The binder covers a surface of the target, a DUF1330 domain-containing protein from Alphaproteobacteria, made of a helical stretch, neighboring strands and nearby loops.

Target sequence: MPKGYWVSAHRNLPDTDKYEAYAKLAVPAIEKNGGRFLVRSVTETAVENGLTGFRTVVIEFNSYEQAVAAYHSESYQNAVKELGGTQDRDFRIIEGN

Starting minibinder, 69 residues long: SFEEIEQLVEELAEDMEKIAELAEKLKKLAKNGGGDKKEMKKIMNKIFSYMMNAIEIIYAIEYKLEEMN

Predicted complex (target, then binder):
Amino acid sequence: MPKGYWVSAHRNLPDTDKYEAYAKLAVPAIEKNGGRFLVRSVTETAVENGLTGFRTVVIEFNSYEQAVAAYHSESYQNAVKELGGTQDRDFRIIEGN
Amino acid sequence: SFEEIEQLVEELAEDMEKIAELAEKLKKLAKNGGGDKKEMKKIMNKIFSYMMNAIEIIYAIEYKLEEMN
């Protein structure tokens, strides 16, 4: 069965306290929805319109439907509220091969 | 599991090494009469990004430890 993925490249730095509040809620939400981190680091190389110095995250789920459901879950959306719209993420949900 | 925690601890250690390297670069720039202000700000922003990454990993470790109870 093809996996589902969150692919998120950050384009700015969030407020530190808001990100901490987000992470405190987001980590358990991602885990409870079956997410597995494949990539979690700071981008050092970028080409074309990509940006360096911000984080890139790739999270794997057992299916595309599970990846979509995880993003819309109450638990993850509670974490998103803590960011308060202060973080710009190029955030894509996509099915793998 | 303790295998998952071990992996997270390795990721955390890598972030801390990057922060230490960046802090050393910042220290050298400060000693050389201030250096390029833009370069210092770039290094500070990278440090912040690695610190946010490390905070997330710490919460992940905490979550895994609680799962084991």

Every structure and outcome here reflects a computed picture of the interface, not a measurement.

The binder's second helix makes most of the contacts. Its earlier turns meet target Leu13, Val42, Glu44 and Gly53, its middle faces Tyr19, Arg40 and Arg55, and its later turns follow the target's helical stretch from Glu20 to Glu31. Each mutant is made from, and compared with, the best design so far, called the parent.

The mutant K18R with I55V is predicted to leave stability about unchanged. Binder Arg18, on the first helix, forms a salt bridge to target Glu44 where lysine had no lasting contact, while valine, like isoleucine, only grazes target Glu20. An added salt bridge need not improve an interface, and the parent stays.

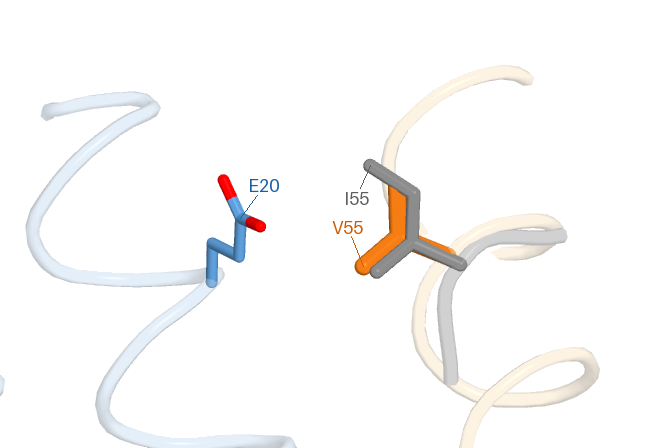
I55V near target Glu20, with the old side chain gray, the new one orange and target residues blue. These views use one predicted model apiece and draw its polar contacts as dashes; the text counts only contacts that most of the models share.

Combining E11D, E56Y and Y59S is predicted to destabilize the complex. Binder positions 11 and 56 lose their salt bridges to target Arg40, and Tyr56 also gives up the bridge to Arg55 and the hydrogen bond to Tyr19. Binder Ser59 no longer reaches target Glu20 or Lys24. New packing around target Val27 apparently cannot repay these losses.

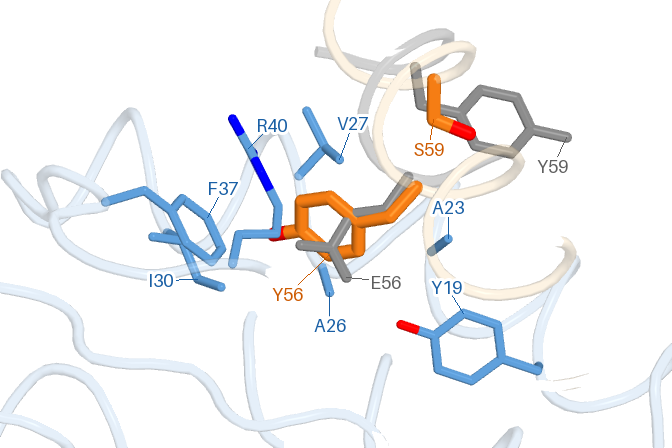
E56Y and Y59S beside target Tyr19, Ala23, Val27, Phe37 and Arg40.

Y59Q with Y63N is also predicted to destabilize it. Binder Gln59 rests on target Lys24 and Val27 but lacks tyrosine's hydrogen bond to Glu20. Binder Asn63 keeps target Pro28 and loses Glu31, whose salt bridge to binder Lys64 disappears too. Broad aromatic rings probably cover this helical surface better than amides do.

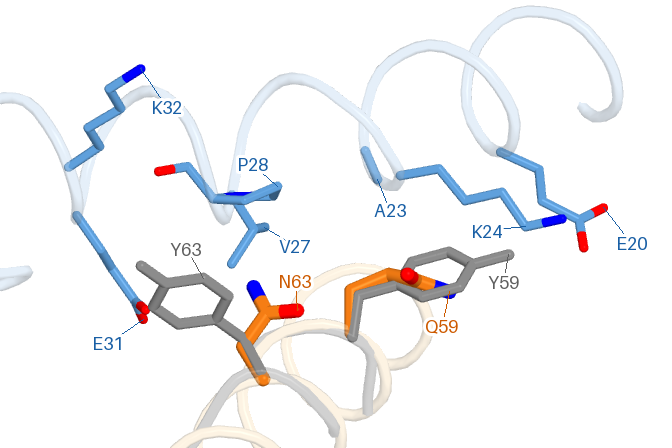
Y59Q and Y63N along target Glu20, Lys24, Val27, Pro28 and Glu31.

For Y50F, A60Y and K64N together, the prediction is a destabilized complex. Without its hydroxyl, binder position 50 cannot hydrogen-bond to target Glu44, and Asn64 drops the salt bridge to target Glu31. Binder Tyr60 gains packing on target Val27, Glu31 and Phe37, but may crowd binder Glu56, which stops resting on Phe37 and Arg40.

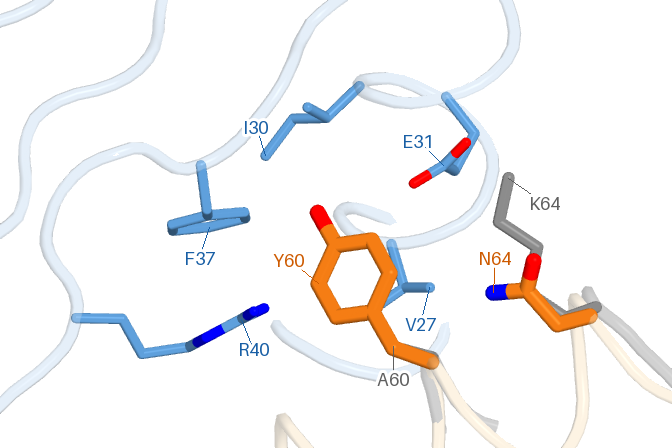
A60Y and K64N near target Val27, Glu31, Phe37 and Arg40.

S49N paired with M52A is predicted to stabilize the complex. Binder Asn49 preserves serine's hydrogen bond to the backbone of target Gly53 and now lies against Leu13, Gly53 and Phe54. Binder Ala52 still touches target Tyr19 but leaves Thr16. The amide may fill its site better, or alanine may ease crowding. Both mutations enter the new parent.

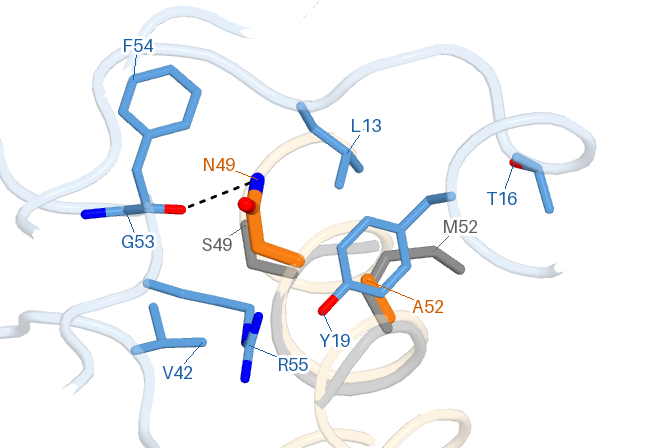
S49N and M52A among target Leu13, Thr16, Tyr19, Gly53 and Phe54.

The mutant carrying K46L, A52V and I57E is predicted to destabilize the complex severely. In the parent, these positions contact target Glu44, Tyr19 and Arg40, respectively. The mutant cannot be placed reliably on the target, so there are no new contacts to explain the result.

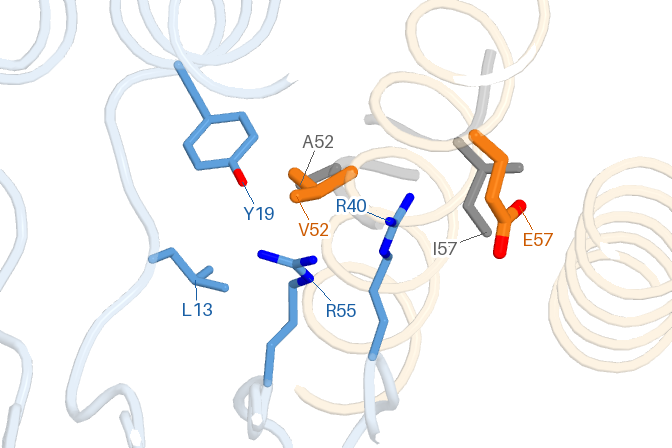
A52V and I57E with target Leu13, Tyr19, Arg40 and Arg55.

Together, N45R, K46M and F48E are predicted to stabilize the complex. Where asparagine only brushed the surface, the longer binder Arg45 hydrogen-bonds to the backbone of target Thr52 and leans on Phe54. Binder Met46 touches target Glu44 without lysine's salt bridge, which binder Lys18 now supplies, and position 48 remains marginal. Arginine's reach plausibly helps, though its share is not isolated. All three are carried forward.

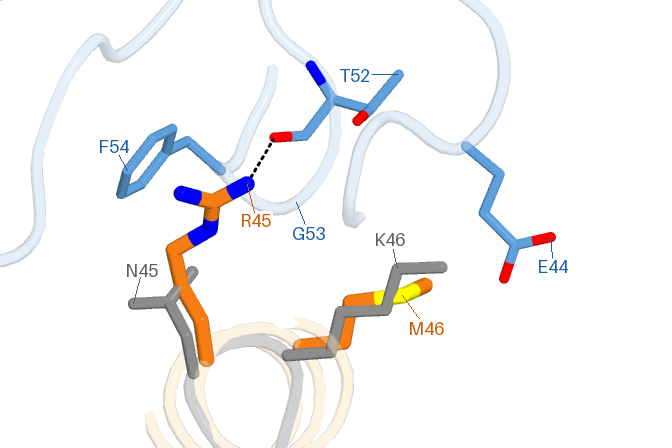
N45R and K46M beside target Glu44, Thr52, Gly53 and Phe54.

With E11M and R45Q, predicted stability stays about the same. Binder Met11 replaces the salt bridge to target Arg40 with packing. Binder Gln45 keeps target Phe54 but releases the Thr52 backbone, which binder Lys42 picks up. Neither replaced side chain seems indispensable, but the parent is retained.

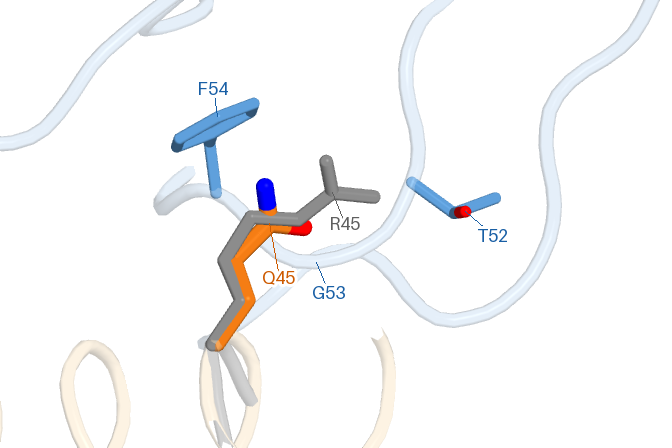
R45Q next to target Thr52, Gly53 and Phe54.

E48Q, N49R and I57E are jointly predicted to destabilize the complex greatly. The parent fits Asn49 against target Gly53 and Phe54, and Ile57 against target Arg40; the mutant has no trustworthy arrangement to compare. Suspicion falls on I57E, shared with the earlier mutant that could not be placed, although it is not tested alone.

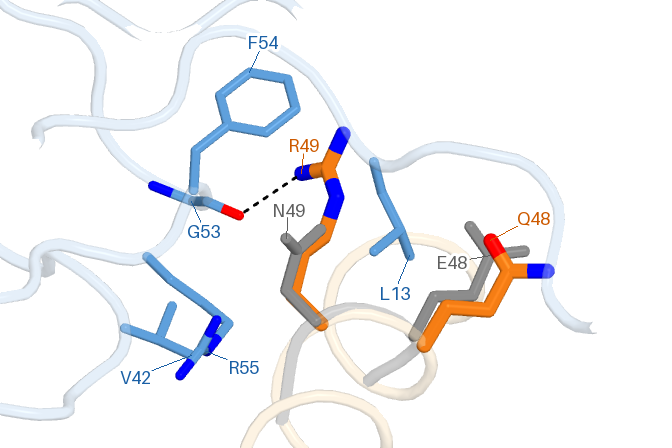
N49R and E48Q with target Leu13, Val42, Gly53 and Phe54.

E56H with Y63H is predicted to be strongly destabilizing. Binder His56 lies against target Val27, Phe37 and Arg40, but loses glutamate's salt bridges to Arg40 and Arg55 and its hydrogen bond to Tyr19. Binder His63 keeps tyrosine's partners and adds a hydrogen bond to target Glu31, so the missing negative charge at 56 is the likelier cause.

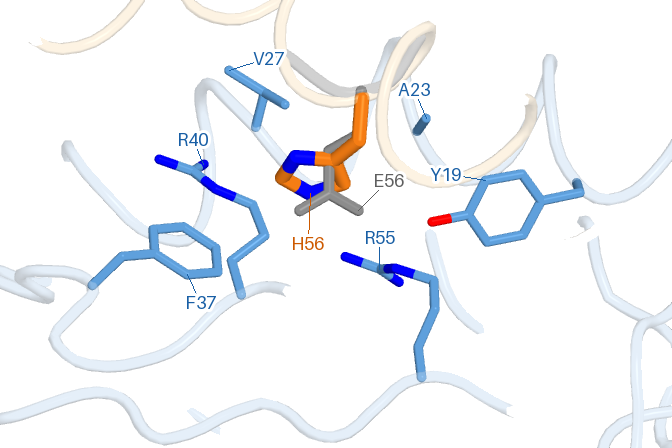
E56H amid target Tyr19, Val27, Phe37, Arg40 and Arg55.

K18R with M46Y is predicted to stabilize the complex. Methionine touched only target Glu44, whereas binder Tyr46 also spreads over Thr52 and Gly53 and hydrogen-bonds to Thr52. Binder Arg18 maintains the salt bridge to Glu44. Since the earlier mutant containing K18R was neutral, the tyrosine probably contributes more. This mutant becomes the parent.

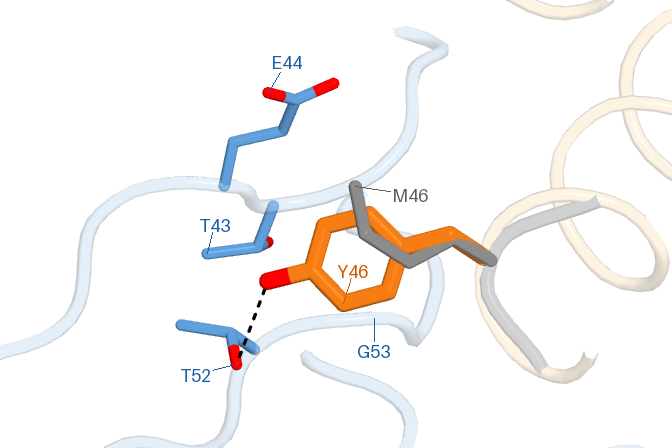
M46Y beside target Thr43, Glu44, Thr52 and Gly53.

Introducing Y50H and Y63A is predicted to destabilize the complex. Binder His50 stays on target Val42 but loses both packing and hydrogen bonding with Glu44. Binder Ala63 is too short to reach target Pro28 and Glu31. Either loss could account for the outcome.

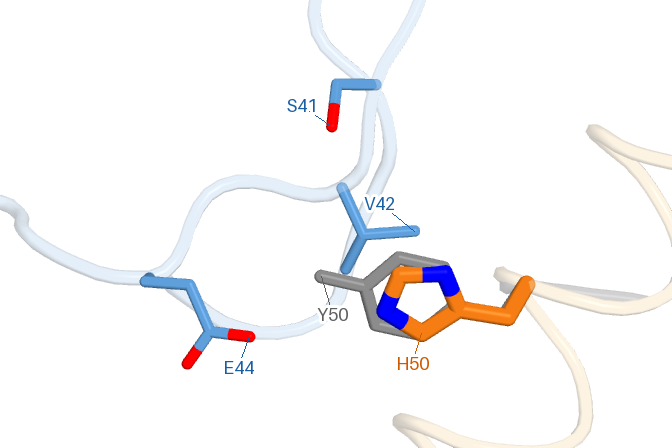
Y50H near target Ser41, Val42 and Glu44.

Y46M, E56D and Y63W give a complex predicted to be less stable. Binder Met46 surrenders the contacts with target Thr52 and Gly53. Binder Asp56 keeps target Tyr19 and Arg55 but, being one carbon shorter than glutamate, misses Arg40. Binder Trp63 adds contact with target Lys32, apparently too little to compensate.

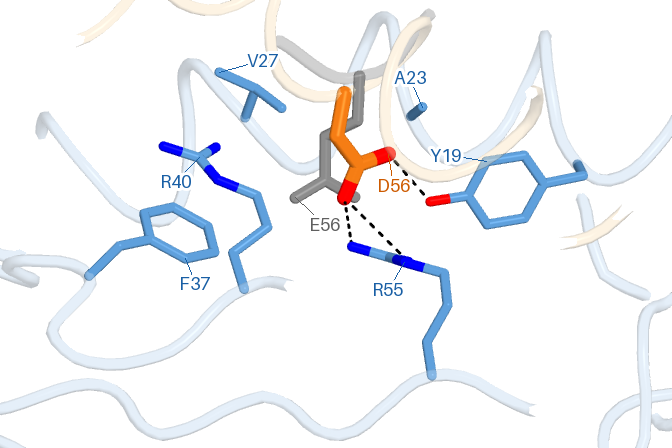
E56D facing target Tyr19, Arg40 and Arg55.

E56D combined with A60E is likewise predicted to destabilize the complex. Binder Asp56 again misses target Arg40. Binder Glu60, reaching farther than alanine, bridges to that arginine but also sits near the negative charge of target Glu31. The placement of an acid seems to matter as much as its presence.

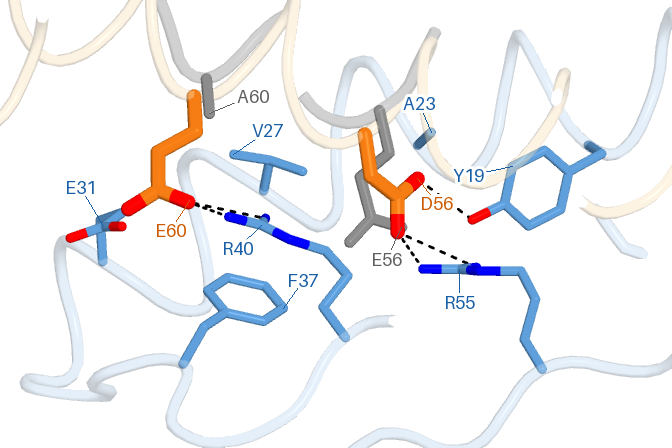
E56D and A60E among target Tyr19, Val27, Glu31, Arg40 and Arg55.

The combination of E48Q, Y50R and A52M is predicted to destabilize the complex. Binder Gln48 now rests on target Leu13, and Met52 extends to target Pro14 and Thr16. Binder Arg50 exchanges tyrosine's contacts with target Glu44 for a salt bridge and hydrogen-bonds to Ser41. These mostly added contacts do not explain the outcome.

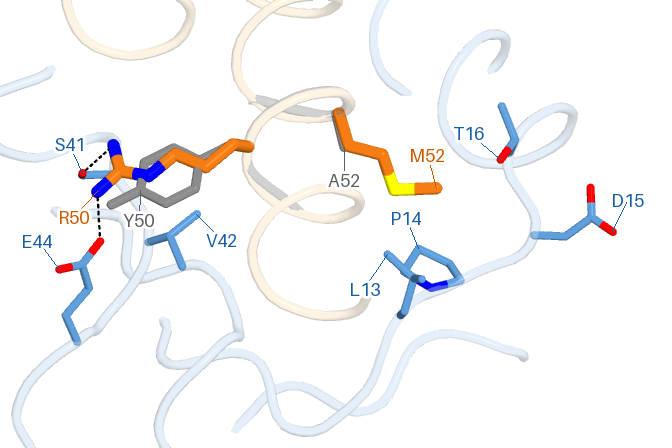
Y50R and A52M with target Leu13, Pro14, Thr16, Ser41, Val42 and Glu44.

For Y50E with E56I, destabilization is predicted. Binder Glu50 puts an acid beside target Glu44, which loses its salt bridge to binder Arg18. Binder Ile56 settles against target Tyr19, Ala23, Val27 and Phe37 but cannot pair with the arginines, and binder Asn53 and Ile57 lose their packing on Arg40. Poorer charge matching at both sites is the likely reason.

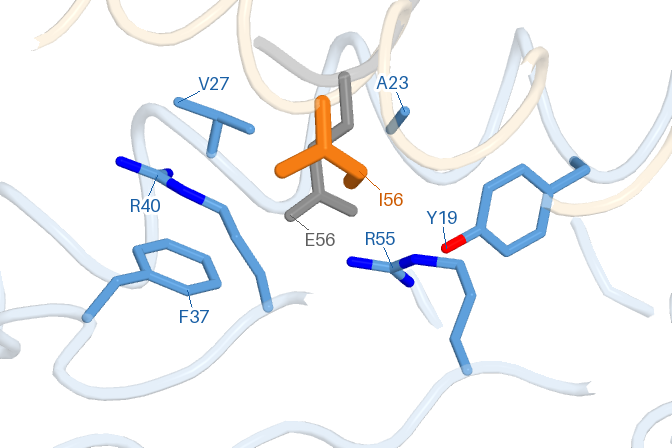
E56I near target Tyr19, Ala23, Val27, Phe37, Arg40 and Arg55.

The best design overall carries K18R, N45R, K46Y, F48E, S49N and M52A relative to the start. Its interface is modelled with confidence, and its complex is predicted to be far more stable than the starting one.

Final sequence: SFEEIEQLVEELAEDMERIAELAEKLKKLAKNGGGDKKEMKKIMRYIENYMANAIEIIYAIEYKLEEMN

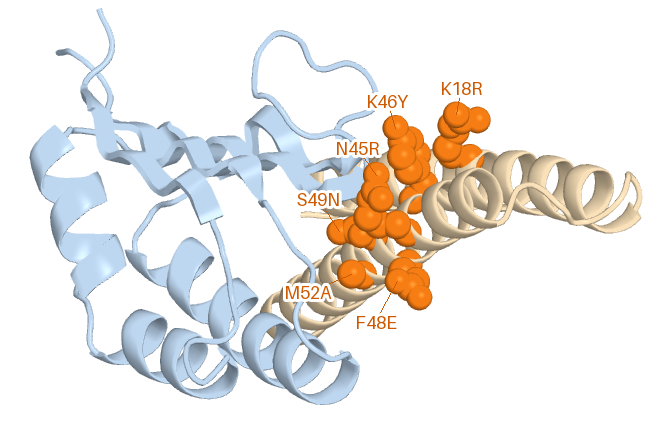
The whole final complex, with the target pale blue, the binder pale orange and side chains that differ from the start as orange spheres.

The predictions favor a binder centered on glutamate at position 56, with the charge and length to engage target Arg40, Arg55 and Tyr19 at once. Every mutant replacing it fares worse, though each also carries other mutations. Beside it, binder Asn53 hydrogen-bonds to target Arg55 and the Arg40 backbone, and Ile57 gives Arg40 a nonpolar surface to rest on.

Toward the target's Thr52 to Phe54 segment and Leu13, the favored binder combines a long polar side chain at 45, tyrosine at 46, asparagine at 49 and a small alanine at 52. Binder Tyr50 and a positive charge at 18 complement target Glu44. At the other end, binder Tyr59 and Tyr63 cover the helical surface while Lys64 pairs with target Glu31.

Judging from these combined mutations, the predictions favor keeping the binder's tyrosines, and avoiding a neutral or shorter side chain at 56, a bulky or acidic one at 60, and glutamate at 50 or, especially, 57.